# Nanobody mutations against ribosomal protein uL22

The target was large ribosomal subunit protein uL22 from Rhabditida.

Target sequence: MGKIHYSKQPENSTKSCKARGSDLRVHFKNTHETAQAIKHMPLKRAIRFLENVKEKKEIVPFRKFNHRVGRKAQTKAWGHTQGRWPKKSAEFLLQLLRLVIF

Starting nanobody, numbered sequentially along the chain: QVQLQESGGGLVQAGGSLRLSCTVSGRISGNSAMGWFRQAAGKGREFVAAMIWEFGLAYHTDSVKGRFTISKDSAKNTMYLQMNSLKPEDTAVYYCAHLSELSRLLRPENYDNWGQGTQVTVSS

Predicted structure:
Amino acid sequence: MGKIHYSKQPENSTKSCKARGSDLRVHFKNTHETAQAIKHMPLKRAIRFLENVKEKKEIVPFRKFNHRVGRKAQTKAWGHTQGRWPKKSAEFLLQLLRLVIF
Amino acid sequence: QVQLQESGGGLVQAGGSLRLSCTVSGRISGNSAMGWFRQAAGKGREFVAAMIWEFGLAYHTDSVKGRFTISKDSAKNTMYLQMNSLKPEDTAVYYCAHLSELSRLLRPENYDNWGQGTQVTVSS
Repeated sequence: MGKIHYSKQPENSTKSCKARGSDLRVHFKNTHETAQAIKHMPLKRAIRFLENVKEKKEIVPFRKFNHRVGRKAQTKAWGHTQGRWPKKSAEFLLQLLRLVIF
Repeated sequence: QVQLQESGGGLVQAGGSLRLSCTVSGRISGNSAMGWFRQAAGKGREFVAAMIWEFGLAYHTDSVKGRFTISKDSAKNTMYLQMNSLKPEDTAVYYCAHLSELSRLLRPENYDNWGQGTQVTVSS
């Protein structure tokens, strides 16, 4: 969370930018694939892409952590076959882009 | 606590390129960030670029977008700043810095460890 190990935490630590520890590790594979998808996008495009992932309008291709990841037609735009729409990872990265930059 | 060492600075003609390195001794947590700042003579430290370490996500200040690229080599525990199309106004001491808990990356006061700096001088 960011941070922690441990100072006293707010009740809503899973909702804050200081989230870390087990919640972040549980979503690591999804968040890694989502981060790789936006890595070379301009900031405004990355934000729009992440918003579209939350609505299943654009897909995140799963290239490294693809075990038991289903094939999806939307991955054709990426030249790939497997993908998901990890809403929680997209929300996390949106928060991070907005808070960390600004 | 980490210790930081910059290298790669020097004198270069306008339009030229340099690659700065920041070697980190100690463990860099995945939930941390590394940044580059610069300080021209008589001015405060100015944000250049930063990276969220785990995911390699980077942000660059507007004046260096398209010219500078922050990157890392996790195996070597090293961060880089590739500086292309250099201009005289890029002349400064460049510092790497470590931010142990994610917060606003543009604020130098949030960074808890700093290197000693490396001089970059761009001549016309």

All structures and effects described here are predictions from a structural model and have not been checked by experiment.

## Phenylalanine 55 to proline, leucine 102 to phenylalanine

Changing phenylalanine 55 to proline in CDR2 and leucine 102 to phenylalanine in CDR3 was predicted to impair binding severely relative to the starting design. Phe55 had rested against the target's Phe28, Thr31, His32 and Ala35, while Leu102 only grazed the target's Leu96. The variant could not be placed reliably on the target. Proline removes a broad aromatic surface and restricts the backbone, a plausible cause, although the two mutations were not separated.

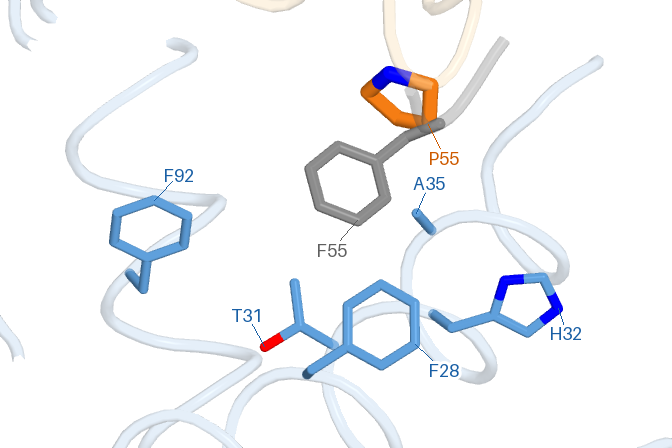
Phenylalanine 55 to proline near target Phe28, Thr31, His32 and Ala35, with the old side chain gray, the new one orange and target residues blue. The close-ups each come from a single predicted structure, whose polar contacts are dashed; the text follows the consensus of the predictions, so the two can differ.

## Tyrosine 59 to lysine, leucine 105 to arginine

Tyrosine 59 to lysine in CDR2, with leucine 105 to arginine in CDR3, gave a large predicted loss. Tyr59 had lain against the target's Leu43, and Leu105 against its Val100. Both mutations put a positive charge beside a hydrophobic partner, which may explain why no dependable binding arrangement emerged. The starting design remained the running best.

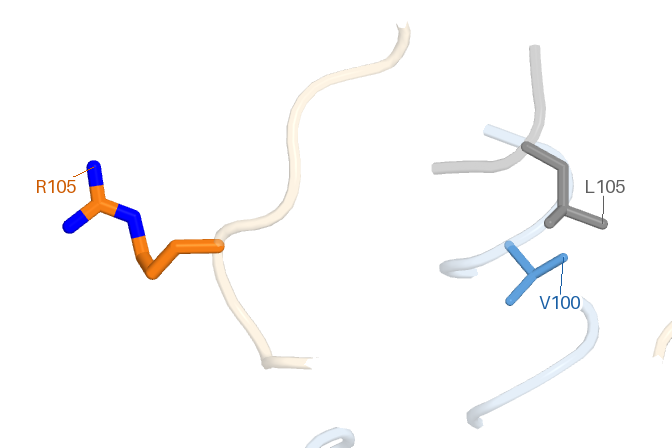
Leucine 105 to arginine beside target Val100.

## Arginine 104 to lysine

With arginine 104 changed to lysine in CDR3, the nanobody was expected to be a stronger binder. Arg104 had touched the target's terminal Phe102 and hydrogen-bonded to its backbone. In a shifted pose, Lys104 bonded to the backbone of target Arg98, Leu99 and Phe102 and lay against Leu99, Val100 and Phe102. Its compact ammonium group probably suited the carbonyl oxygens at this helix end better than arginine's flat guanidinium.

The binder's Leu57 also reached target Lys39, and its Leu102 reached Val100. This variant became the running best.

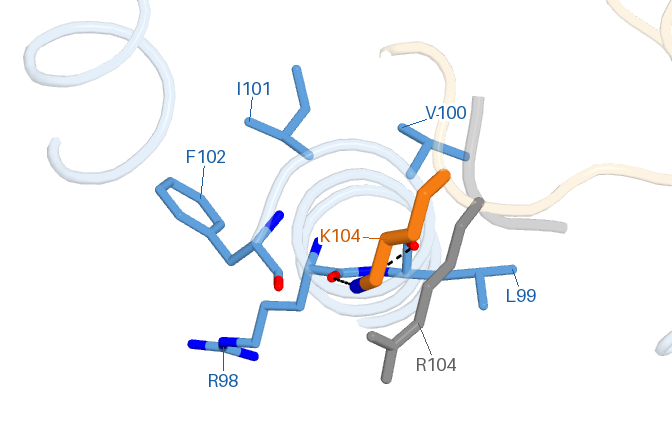
Arginine 104 to lysine among target Arg98, Leu99, Val100 and Phe102.

## Tyrosine 59 to valine

Tyrosine 59 to valine was computed to be highly unfavorable and was dropped. In the running best, Tyr59 spanned the target's Leu97 and Ile101, whereas Val59 reached only Ile101. The binder moved, separating its Phe55 from target His32 and its Leu57 from Lys39. Valine is hydrophobic but was apparently too short to stand in for the ring.

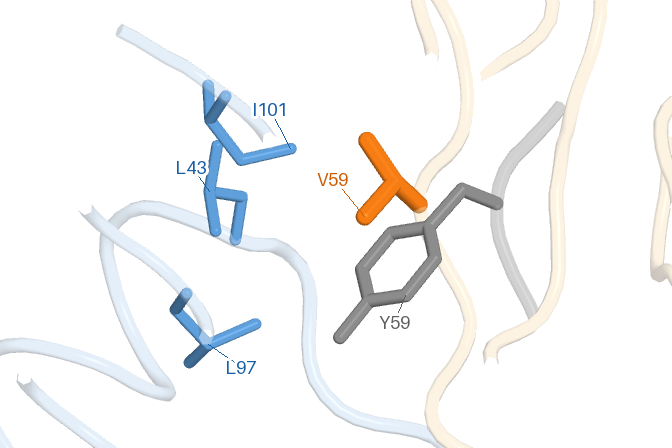
Tyrosine 59 to valine near target Leu43, Leu97 and Ile101.

## Glutamate 54 to arginine, leucine 57 to valine

A large predicted loss followed two CDR2 mutations, glutamate 54 to arginine and leucine 57 to valine. Glu54 had leaned on the target's Phe28, but Arg54 found no lasting partner. Leu57 had fitted against target Ala35, Ile38 and Lys39; as the binder repositioned, Val57 met Leu97 instead. A new contact between Tyr59 and target Leu43 came with losses at target His32 and Val100. Either the charge reversal or the shorter side chain could have unsettled the loop, and neither was kept.

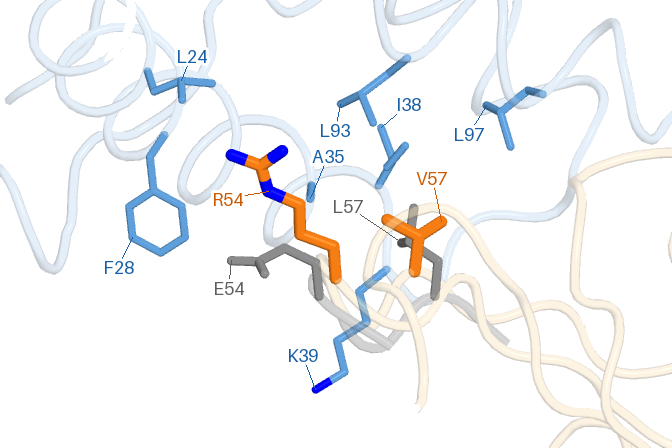
Glutamate 54 to arginine and leucine 57 to valine near target Phe28, Ala35, Ile38, Lys39 and Leu97.

## Asparagine 31 to leucine, glycine 56 to glutamate

Asparagine 31 to leucine in CDR1 and glycine 56 to glutamate in CDR2 were together predicted to improve binding. Asn31 had made no consistent contact, while Leu31 brushed the target's Phe92 in an adjusted pose. Gly56 had only skimmed target Lys39, but Glu56 lay along it and formed a salt bridge. That charge pairing was the more obvious explanation, though the leucine may have contributed. Both mutations entered the running best.

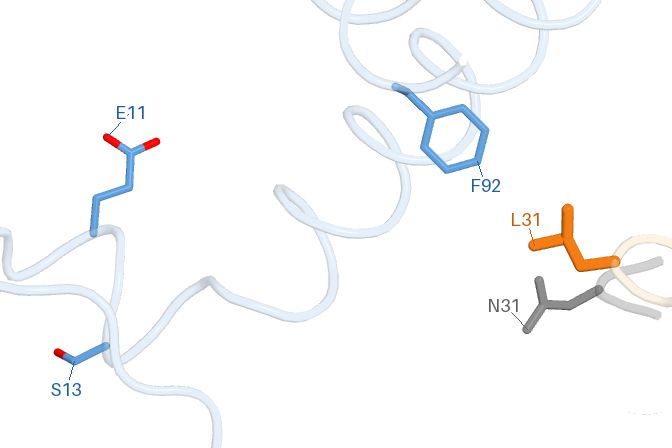
Asparagine 31 to leucine near target Glu11, Ser13 and Phe92.

## Serine 103 to arginine, lysine 104 to arginine

The variant carrying serine 103 to arginine and lysine 104 to arginine in CDR3 was expected to be a weaker binder. Position 103 stayed marginal, with serine grazing target Leu99 and Val100 and arginine only Val100. Arg104 held on to target Phe102 but lacked lysine's hydrogen bonds to the Arg98 and Leu99 backbone. Binder Leu57 and Leu102 also lost their contacts with Lys39 and Val100, respectively. This largely reversed the earlier changes seen with lysine, pointing to position 104, and the pair was set aside.

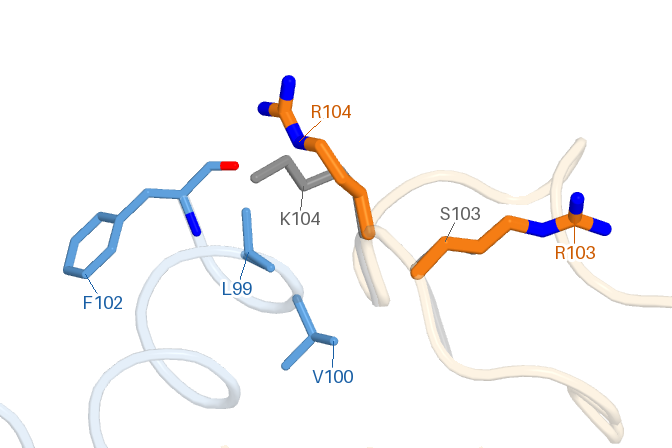
Serine 103 to arginine and lysine 104 to arginine near target Leu99, Val100 and Phe102.

## Tyrosine 59 to phenylalanine, serine 103 to asparagine

Combining tyrosine 59 to phenylalanine with serine 103 to asparagine produced a predicted gain. Tyr59 had by now been touching only the target's Ile101, whereas Phe59 covered both Leu97 and Ile101. Without the hydroxyl, the ring may have settled more easily on these nonpolar side chains. Asn103, like serine, merely brushed target Leu99 and Val100, and the binder's Ile52 eased away from Leu96. The contacts suggested phenylalanine as the main contributor, without isolating it. This variant became the running best.

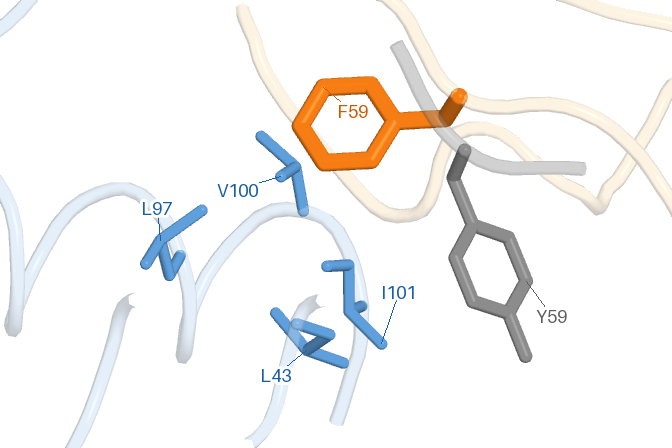
Tyrosine 59 to phenylalanine near target Leu97, Val100 and Ile101.

## Glutamate 56 to aspartate, phenylalanine 59 to valine

Glutamate 56 to aspartate plus phenylalanine 59 to valine was computed to be strongly unfavorable. Asp56 kept the negative charge but, being shorter, lost the salt bridge to target Lys39. Val59 left the target's Leu97 and Ile101 and only glanced off Ile4. The pose changed, breaking hydrogen bonds from the Phe55 backbone to target Gln36 and from Lys104 to target Arg98. Reach seemed to matter at both positions, and the running best stood.

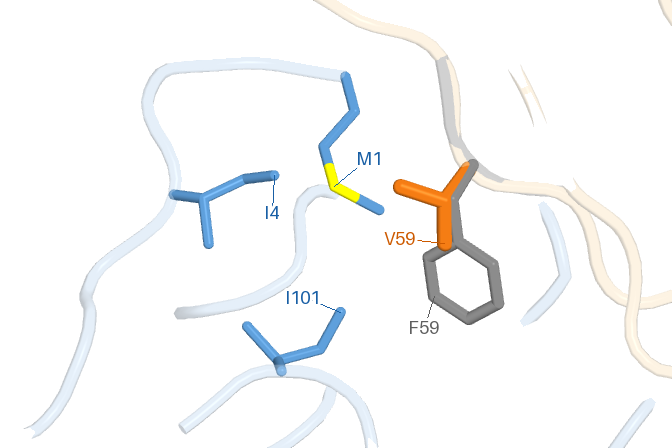
Phenylalanine 59 to valine with target Met1, Ile4 and Ile101.

## Glutamate 101 to arginine

Predicted binding was essentially unchanged by glutamate 101 to arginine in CDR3. Neither side chain engaged the target steadily, which probably explains why reversing the charge mattered so little. The pose did shift, bringing the binder's Ile52 against target Leu96, but without an overall benefit, so Glu101 was retained.

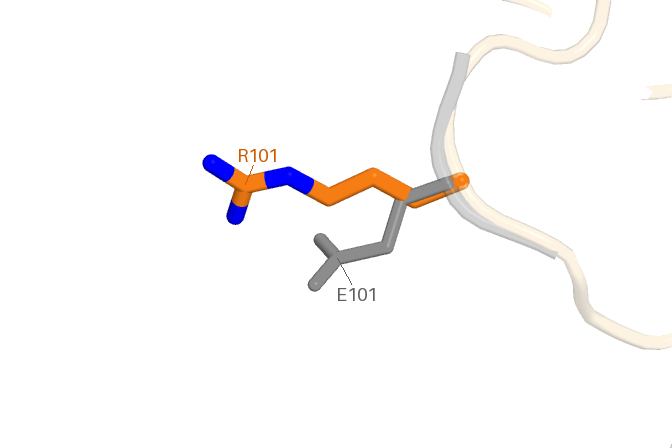
Glutamate 101 to arginine, with no target residue close enough to be drawn.

## Isoleucine 52 to methionine, leucine 105 to tryptophan

Isoleucine 52 to methionine in CDR2, alongside leucine 105 to tryptophan, was predicted to impair binding greatly. Met52 made fuller contact with target Leu96 than isoleucine had. Trp105 still touched target Val100 but lost the backbone-to-backbone hydrogen bond that Leu105 made with it. The binder shifted, pulling Phe59 off target Ile101 and Lys104 off the Arg98 and Leu99 backbone. The added bulk may have pried CDR3 from the helix end, and both mutations were discarded.

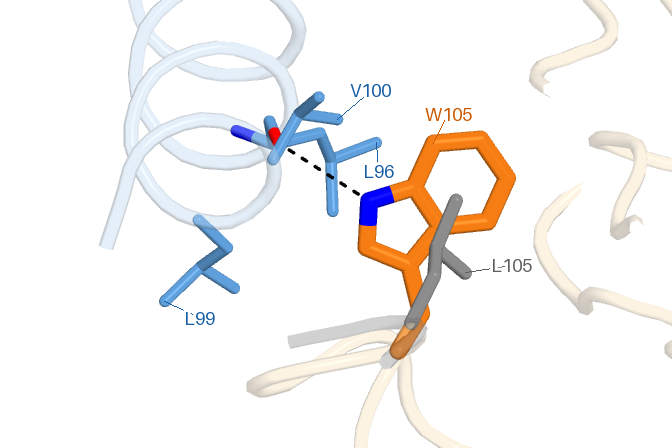
Leucine 105 to tryptophan near target Leu96, Leu99 and Val100.

## Phenylalanine 59 to tyrosine, leucine 102 to methionine

There was a predicted loss for phenylalanine 59 to tyrosine paired with leucine 102 to methionine. Met102 preserved leucine's contacts with target Leu96 and Val100, but Tyr59 kept Ile101 and gave up Leu97. The binder's Phe55 also traded target His32 for Phe92. The result fitted a preference for a ring without a hydroxyl at 59, although methionine could have shared responsibility. The running best was unchanged.

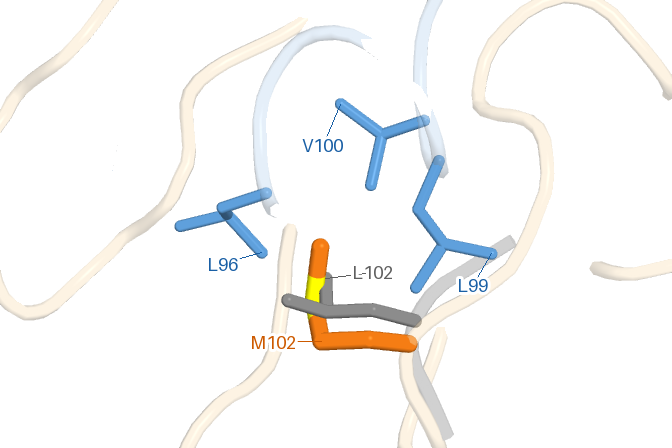
Leucine 102 to methionine near target Leu96, Leu99 and Val100.

## Phenylalanine 55 to histidine, lysine 104 to tryptophan

A nanobody with phenylalanine 55 to histidine and lysine 104 to tryptophan was expected to be a far weaker binder. Phe55 had covered target Thr31, His32 and Ala35, and Lys104 had bonded to the backbone at the target's C-terminus. Histidine is smaller and more polar than phenylalanine, and tryptophan cannot reproduce an ammonium group's hydrogen bonds. Either could explain why the variant had no well-defined position on the target, and it was not carried forward.

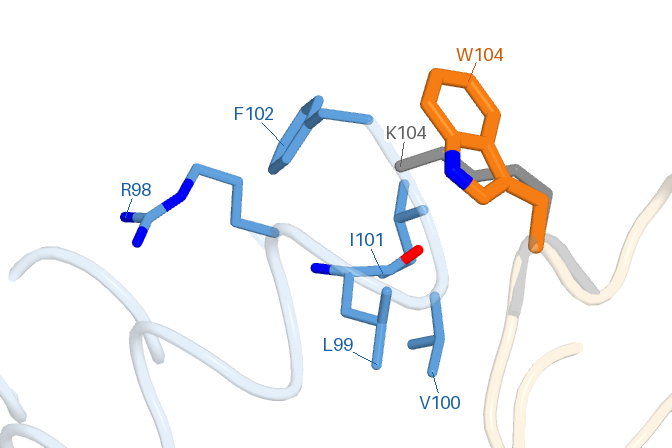
Lysine 104 to tryptophan near target Arg98, Leu99 and Phe102.

## Phenylalanine 55 to histidine, phenylalanine 59 to isoleucine

Phenylalanine 55 to histidine with phenylalanine 59 to isoleucine also brought a large predicted loss. These CDR2 rings had rested on separate target patches, Phe55 around His32 and Phe59 on Leu97 and Ile101. Without them, the placement of the binder was uncertain even with Lys104 present. Isoleucine may have shared valine's lack of reach, so histidine could not be blamed alone. Both phenylalanines stayed.

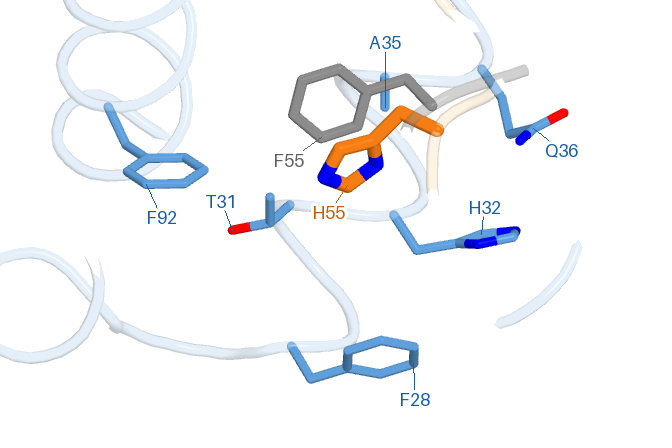
Phenylalanine 55 to histidine near target Thr31, His32, Ala35 and Gln36.

## Leucine 105 to methionine

On its own, leucine 105 to methionine was computed to be unfavorable. Met105 kept both the side-chain contact and the backbone hydrogen bond with target Val100. Elsewhere, binder Leu57 lost target Lys39, while Ile52 gained Leu96 and Phe55 gained Phe92. These contacts did not clearly account for the result, and leucine was retained.

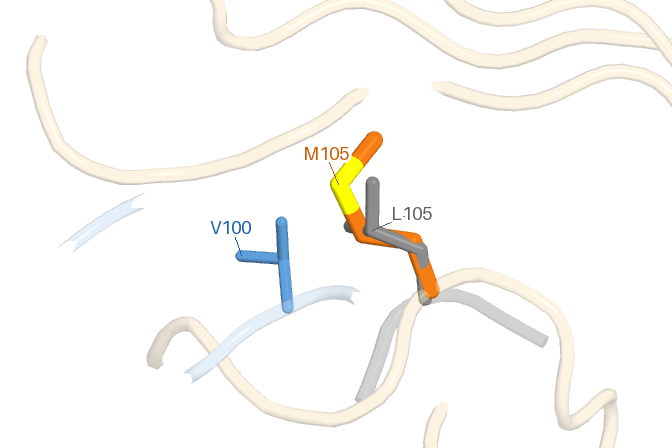
Leucine 105 to methionine beside target Val100.

## Leucine 57 to valine

Leucine 57 to valine, this time alone, was predicted to impair binding markedly. Leu57 had reached target Ala35, Ile38 and Lys39, but Val57 scarcely met Ala35. In the altered pose, Phe55 lost its contact with target His32 and its backbone bond to Gln36. New contacts with target Phe92, Leu96 and Val100 evidently did not compensate. Leucine, which was kept, seemed to provide the length needed to seat CDR2.

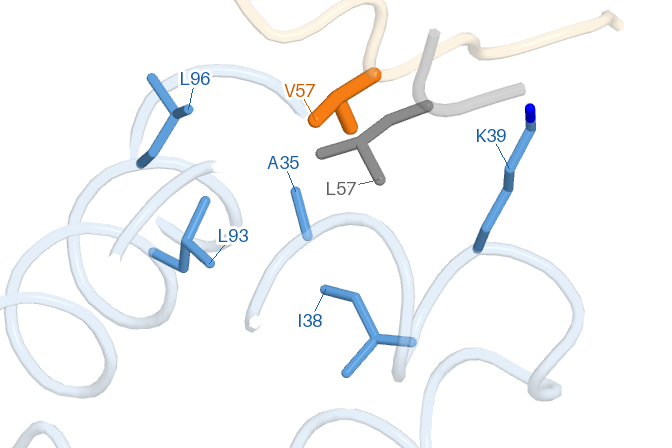
Leucine 57 to valine near target Ala35, Ile38 and Lys39.

## Leucine 102 to arginine

Changing leucine 102 to arginine was expected to make a much weaker binder. Leu102 had nestled against the target's Leu96 and Val100. Arg102 instead touched Leu99 and hydrogen-bonded to Gln95, while the binder lost its bonds from Phe55 to Gln36 and from Lys104 to Arg98 and Leu99. A new polar contact was apparently poor compensation for leaving the hydrophobic patch, and the mutation was rejected.

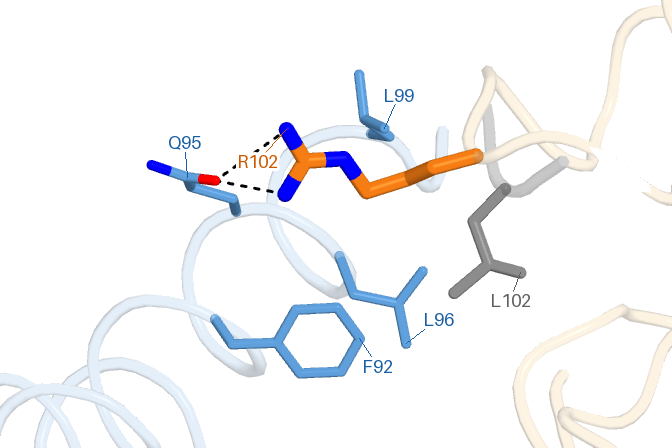
Leucine 102 to arginine near target Gln95, Leu96 and Leu99.

## Leucine 57 to proline

Leucine 57 to proline was computed to be very unfavorable, so the running best stood. Where leucine had fitted against target Ala35, Ile38 and Lys39, the proline variant yielded no trustworthy arrangement. Proline probably lacked the necessary reach, as valine had, and its rigid backbone may also have distorted CDR2.

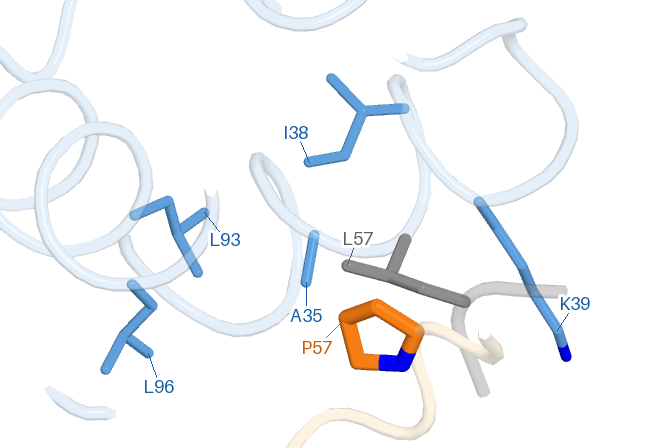
Leucine 57 to proline near target Ala35, Ile38 and Lys39.

## The resulting design and the target's preferences

The best design overall carried asparagine 31 to leucine, glycine 56 to glutamate, tyrosine 59 to phenylalanine, serine 103 to asparagine and arginine 104 to lysine. It was expected to be a much stronger binder than the starting nanobody, and its interface was modelled with confidence.

Final sequence: QVQLQESGGGLVQAGGSLRLSCTVSGRISGLSAMGWFRQAAGKGREFVAAMIWEFELAFHTDSVKGRFTISKDSAKNTMYLQMNSLKPEDTAVYYCAHLSELNKLLRPENYDNWGQGTQVTVSS

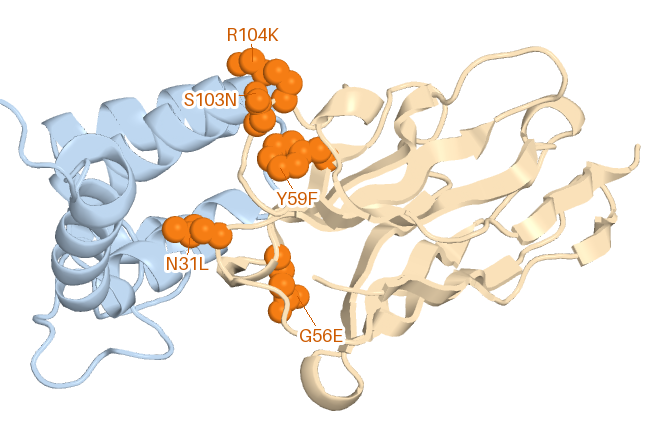
The final complex, with the target pale blue, the binder pale orange and side chains that differ from the start as orange spheres.

In CDR2, the predictions favored hydrophobic side chains with enough reach: Phe55 against target Thr31, His32 and Ala35, Leu57 against Ala35, Ile38 and Lys39, and Phe59 across Leu97 and Ile101. They also favored an acid at 56 long enough to pair with target Lys39. Binder Glu54 and Leu31 added contacts with target Phe28 and Phe92, respectively, though neither was tested alone.

In CDR3, the predictions favored lysine at 104 to bond with the backbone at the target's C-terminus, flanked by leucines at 102 and 105 against target Leu96 and Val100. Position 101 tolerated either charge, and 103 stayed peripheral.

The clearest things to avoid were valine or proline at 57, valine at 59, arginine at 102 or 104, and methionine at 105. Replacing Phe55, shortening Glu56 and putting tryptophan at 104 or 105 also accompanied large predicted losses, but only in combination with other mutations.